The target is an acyl carrier protein from Nocardioides, or possibly one domain of it, with this sequence: MTENGRERIERILVQEWSELLPEATVEPSSNIFALGAHSLMIGRIASRCRARHGIDLEFAAFFELPVIRDLARSAAERAAAS

The starting antibody Fv, numbered sequentially along each chain, is: VH: EVQLVESGGGLVQPGGSLRLSCAASGFTFSSSAMNWVRQAPGKGLEWVSYINSAGDTTYYADSVKGRFTISRDNAKNSLYLQMNSLRAEDTAVYYCARLLFGGGYAFYFDHWGQGTLVTVSS VL: DIQLTQSPSSLSASVGDRVTITCQASQDVYSYLNWYQQKPGKAPKLLIYDATTLHTGVPSRFSGSGSGTDFTFTISSLQPEDIATYYCQQIWTPISITFGGGTKVEIK

All structures and effects on binding described here are computed predictions, not measurements.

VH Tyr105, in CDR-H3, rests against the target's Phe59. What happens with leucine in its place? Predicted affinity is far lower, and the starting design remains the template. The mutant has no reliable modelled pose, so its contacts are unknown, but a greasy side chain alone seems insufficient here.

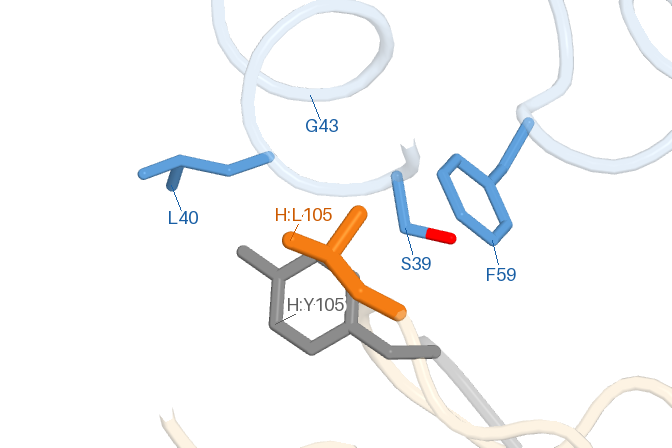
Leucine (orange) in place of VH Tyr105 (gray), with target Ser39, Leu40, Gly43 and Phe59 in blue. Here and below, any dashes link polar atoms that lie close in one sampled model; some don't hold up in repeat predictions, and the text doesn't count them.

In CDR-H2, VH Asn52 lies against target Glu64 and hydrogen-bonds to its backbone. How does tyrosine fare there? It is predicted to impair binding severely and is dropped. No dependable pose emerges; the ring may be too large for a spot where a short amide reaches the target's main chain.

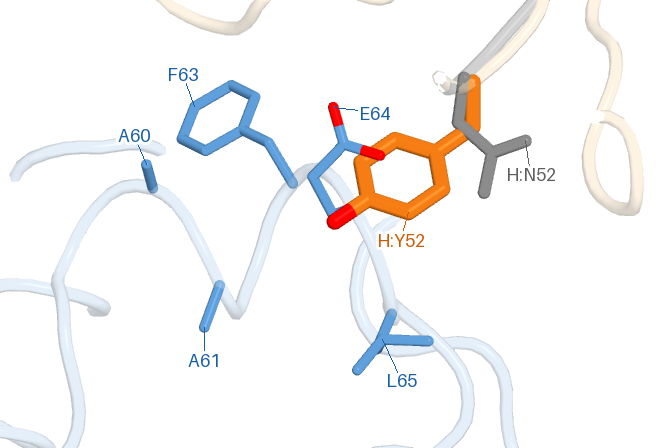
Tyrosine in place of VH Asn52, laid onto the template's pose, near target Phe63, Glu64 and Leu65.

Its neighbour VH Ser53 hydrogen-bonds to target Glu64 through both backbone and side chain. What does glycine do in its place? The mutant ranks far lower and is set aside. Its placement is uncertain, but glycine has no hydroxyl to offer the glutamate and may also loosen the loop.

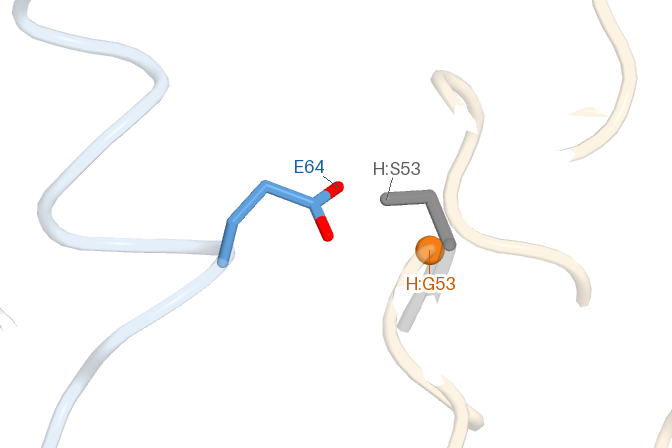
Glycine in place of VH Ser53, beside target Glu64.

VL Trp92, in CDR-L3, leans on target His38, while its backbone bonds to target Ser39. What follows from alanine in its place? Predicted affinity is about the same, and the template stays as it is. Alanine loses the His38 contact but makes two backbone hydrogen bonds with Ser39. VL Tyr30 now packs against and bonds to His38, and VL Tyr32 bonds to the backbone of target Leu40, which may make up for the missing ring.

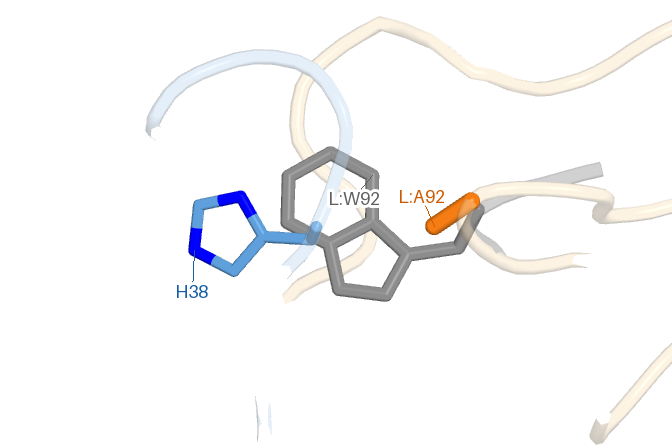
Alanine in place of VL Trp92, beside target His38.

What about glycine in place of VH Tyr105, the residue touching target Phe59? This mutant is expected to be a much weaker binder and is discarded. It cannot be placed with confidence, though losing the side chain presumably leaves Phe59 less covered and the loop more flexible.

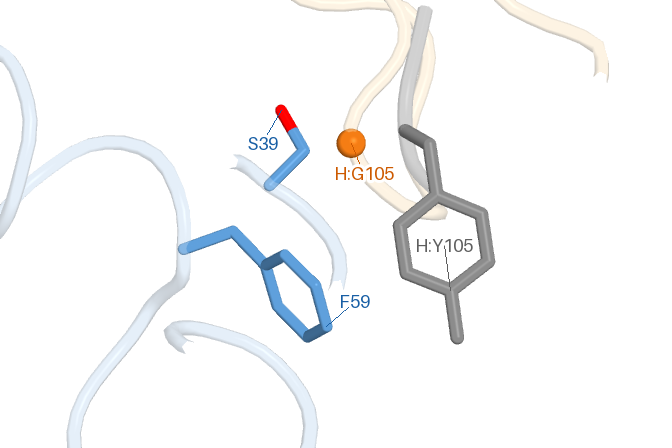
Glycine in place of VH Tyr105, near target Ser39 and Phe59.

And if asparagine, in place of VH Tyr105, is what faces target Phe59? The modelled interaction gets stronger, and this mutant becomes the template. Asn105 still touches Phe59. VH Tyr59 gains contact with target Phe33, VL Trp92 reaches target Leu40, and the VL Ile91 backbone bonds to target Ser39, while VL Thr93 leaves target Phe33 and His38. A compact polar side chain may let the loops settle differently. Size alone cannot be the reason, since leucine is similarly sized.

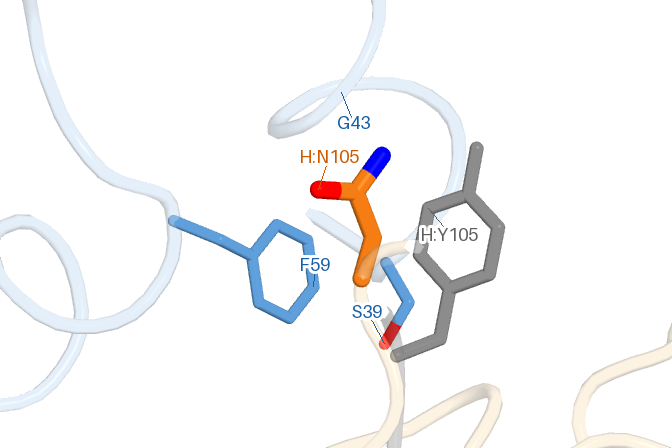
Asparagine in place of VH Tyr105, near target Ser39, Gly43 and Phe59.

VL His55, in CDR-L2, has no lasting contact with the target. What is the effect of tyrosine there? Predicted affinity is lower, so histidine stays. Tyrosine makes no consistent contact either, which leaves the loss unexplained.

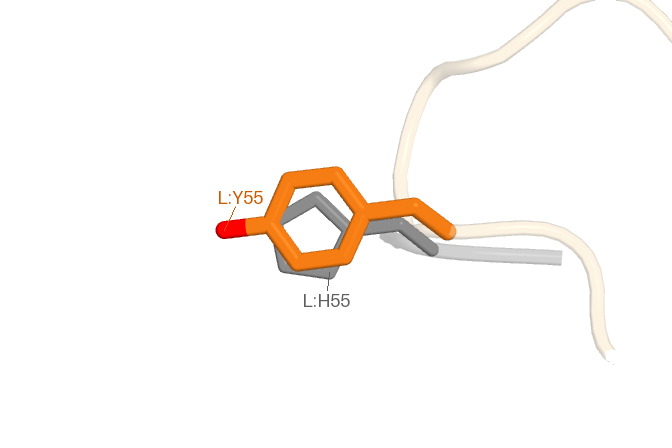
Tyrosine in place of VL His55, with no target residue close enough to show.

How does alanine do in place of VH Ser53, with its two hydrogen bonds to target Glu64? The modelled interaction gets much weaker, and serine is retained. The backbone bond survives, but the side-chain bond is gone. Together with the glycine mutant, this suggests that the hydroxyl is what matters.

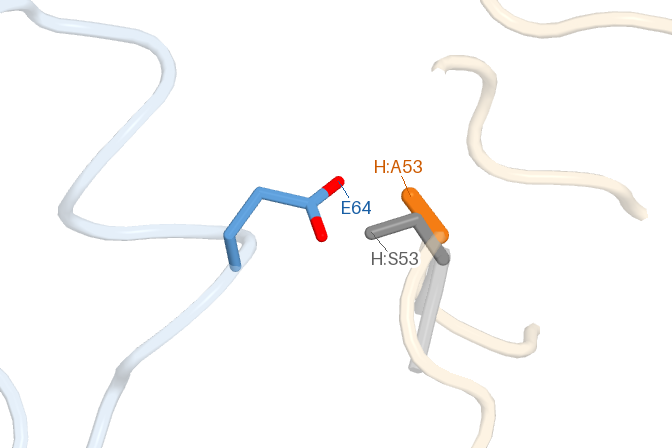
Alanine in place of VH Ser53, beside target Glu64.

The template's VH Asn105 sits against target Phe59. What comes of aspartate in its place? The mutation is predicted to impair binding and is not kept. Aspartate still touches Phe59, so the contacts do not account for the difference. With nearly the same shape as asparagine, it probably pays for bringing a negative charge up to a nonpolar ring.

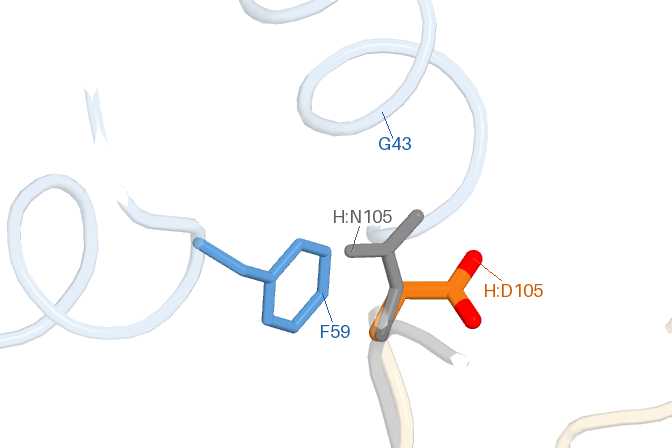
Aspartate in place of VH Asn105, near target Gly43 and Phe59.

VL Trp92 now touches target His38 and Leu40 and makes two backbone hydrogen bonds with target Ser39. How does leucine compare? It is predicted to improve binding and joins VH Asn105 in the template. Leucine keeps the His38 contact and both bonds but does not reach Leu40. VL Tyr30 gains His38, and VL Thr93 regains Phe33 and His38, while the VH Tyr59 contact with Phe33 and the VL Ile91 bond to Ser39 disappear. A medium side chain may leave room for its neighbours while still covering His38, which alanine does not.

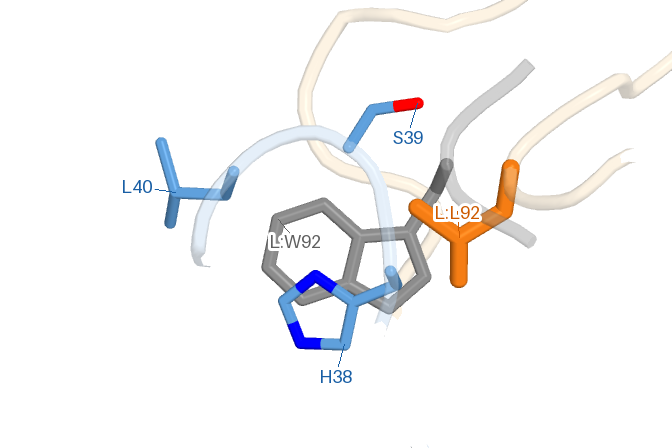
Leucine in place of VL Trp92, near target His38, Ser39 and Leu40.

In CDR-L1, VL Tyr32 lies over target Ser39 and Leu40. What happens with asparagine in its place? The mutant ranks far lower, and the template is unchanged. Asparagine hydrogen-bonds to Ser39, but the packing is lost, as is one bond from the VL Leu92 backbone to Ser39. A single polar contact seems a poor trade for the ring's broad surface.

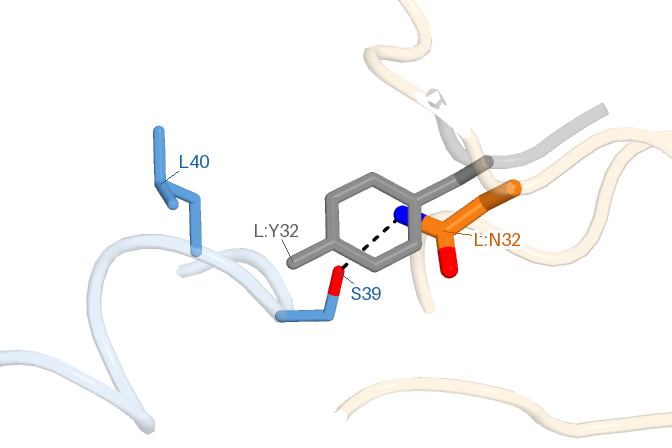
Asparagine in place of VL Tyr32, near target Ser39 and Leu40.

VL Pro94, in CDR-L3, nestles against target Phe33 and Phe63. What does valine do there? Predicted affinity is much lower, so proline remains. Valine touches only Phe63, and VL Thr93 also loses Phe33. Proline probably both fits the two aromatic rings and holds the loop in shape.

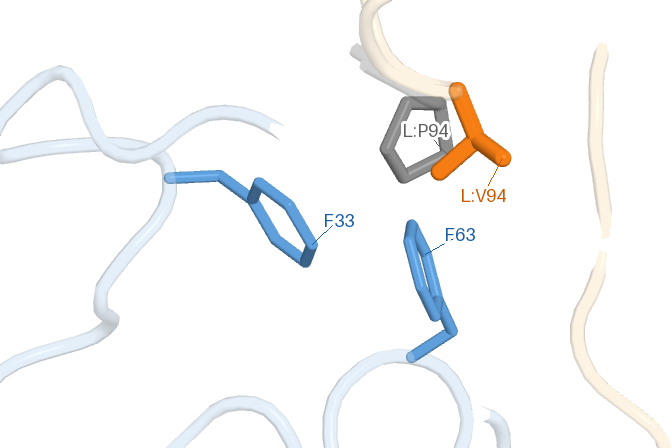
Valine in place of VL Pro94, near target Phe33 and Phe63.

How about arginine in place of VL Tyr32, which covers target Ser39 and Leu40? It is expected to give a far weaker binder and is not carried forward. Like asparagine, it bonds to Ser39, gives up the packing and costs VL Leu92 a backbone bond. Short and long polar side chains show the same pattern, pointing to the flat ring as the useful feature.

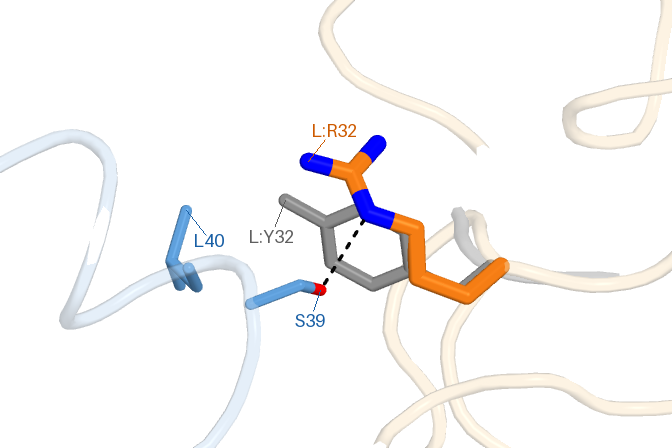
Arginine in place of VL Tyr32, near target Ser39 and Leu40.

What results from histidine in place of VH Asn52, which touches target Glu64 and bonds to its backbone? The modelled interaction gets far weaker, and asparagine stays. No trustworthy pose is found. Histidine can form hydrogen bonds, but like tyrosine it may be too bulky or wrongly shaped to make this one.

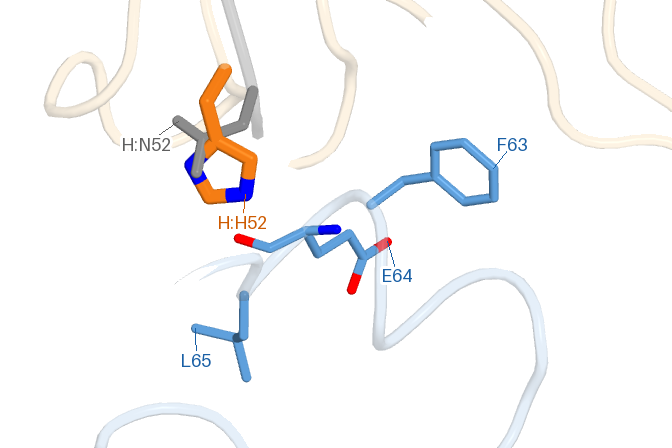
Histidine in place of VH Asn52, near target Phe63, Glu64 and Leu65.

VH Gly103, in CDR-H3, makes no sustained contact with the target. What does proline change? Predicted affinity is higher, and the mutation enters the template. Proline has no steady contact either, but VH Phe107 now meets target Ser39 and VL Tyr32 bonds to that serine's backbone, while VL Thr93 loses Phe33. The benefit is probably indirect, perhaps from stiffening the loop in a suitable shape.

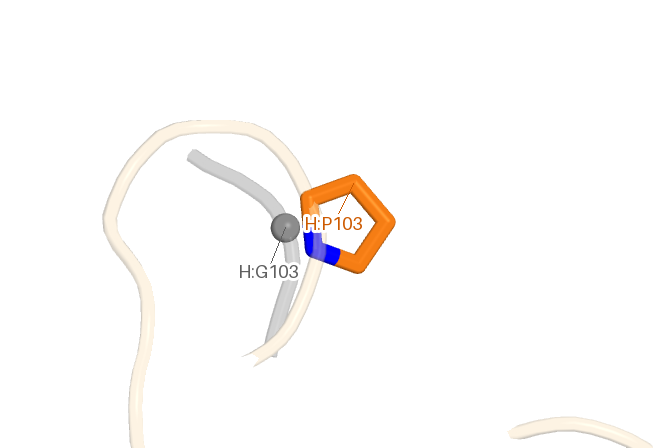
Proline in place of VH Gly103, with no target residue close enough to show.

What is the outcome with leucine in place of VL Pro94, between target Phe33 and Phe63? The mutation is predicted to impair binding greatly and is left out. Like valine, leucine keeps only Phe63, and VL Tyr30 loses target His38 as well. Hydrophobicity apparently cannot substitute for proline's geometry.

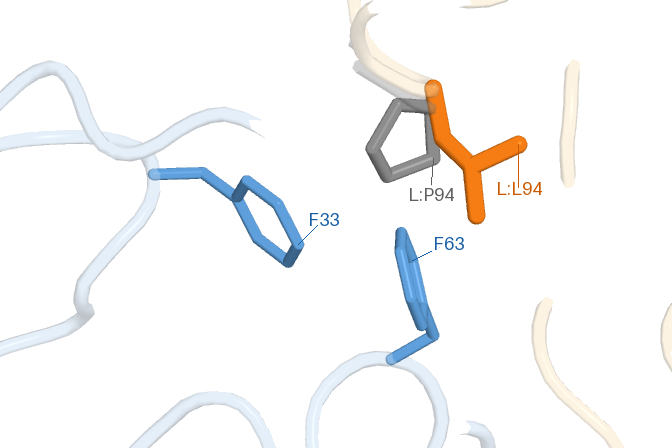
Leucine in place of VL Pro94, near target Phe33 and Phe63.

VL Tyr30, in CDR-L1, presses against target His38 and Leu40. How does arginine fare in its place? The mutant ranks much lower, so tyrosine is kept. Arginine holds only Leu40. Although VL Thr93 regains Phe33, VH Phe101 loses target Phe59, and both the VH Phe107 contact and the VL Tyr32 bond with Ser39 vanish. The ring against His38 may help seat the whole Fv.

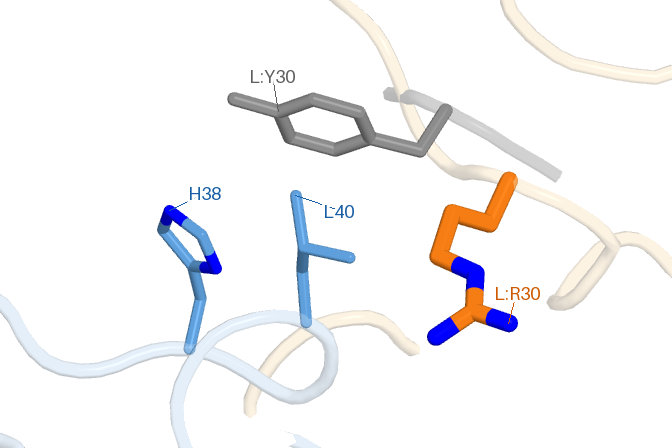
Arginine in place of VL Tyr30, near target His38 and Leu40.

The best design carries VH Pro103, VH Asn105 and VL Leu92, and is expected to be a far stronger binder than the starting Fv. Its sequence is: VH: EVQLVESGGGLVQPGGSLRLSCAASGFTFSSSAMNWVRQAPGKGLEWVSYINSAGDTTYYADSVKGRFTISRDNAKNSLYLQMNSLRAEDTAVYYCARLLFGPGNAFYFDHWGQGTLVTVSS VL: DIQLTQSPSSLSASVGDRVTITCQASQDVYSYLNWYQQKPGKAPKLLIYDATTLHTGVPSRFSGSGSGTDFTFTISSLQPEDIATYYCQQILTPISITFGGGTKVEIK

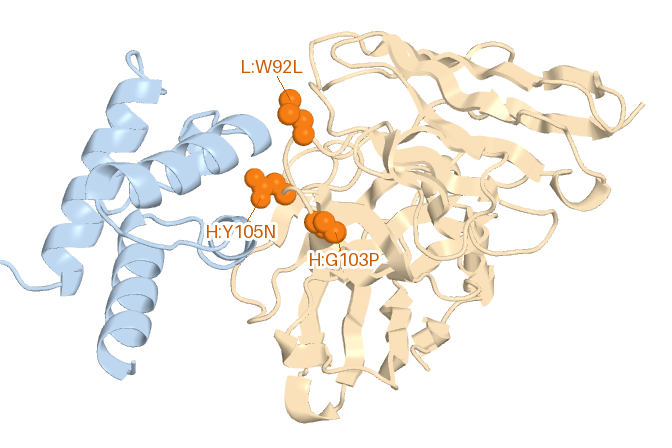
The final complex, with the target pale blue, the binder pale orange and the side chains that differ from the start as orange spheres.

The predictions favor a binder that covers the target's three exposed phenylalanines. VH Phe101 and Phe107 meet Phe59 and Phe63, while VL Pro94 bridges Phe33 and Phe63 as neither valine nor leucine does. Beside Phe59, neutral asparagine at VH 105 is preferred to tyrosine, leucine, glycine or aspartate, and proline at nearby VH 103 seems to help indirectly.

Around target His38, Ser39 and Leu40, they favor tyrosine rings at VL 30 and 32 and a medium hydrophobic side chain at VL 92, whose backbone bonds to Ser39. At target Glu64, they favor small hydrogen-bonding residues, namely VH Asn52 and Ser53. The changes predicted to be worth avoiding include rings at VH 52, loss of the VH 53 hydroxyl, and flexible polar side chains in place of the CDR-L1 tyrosines.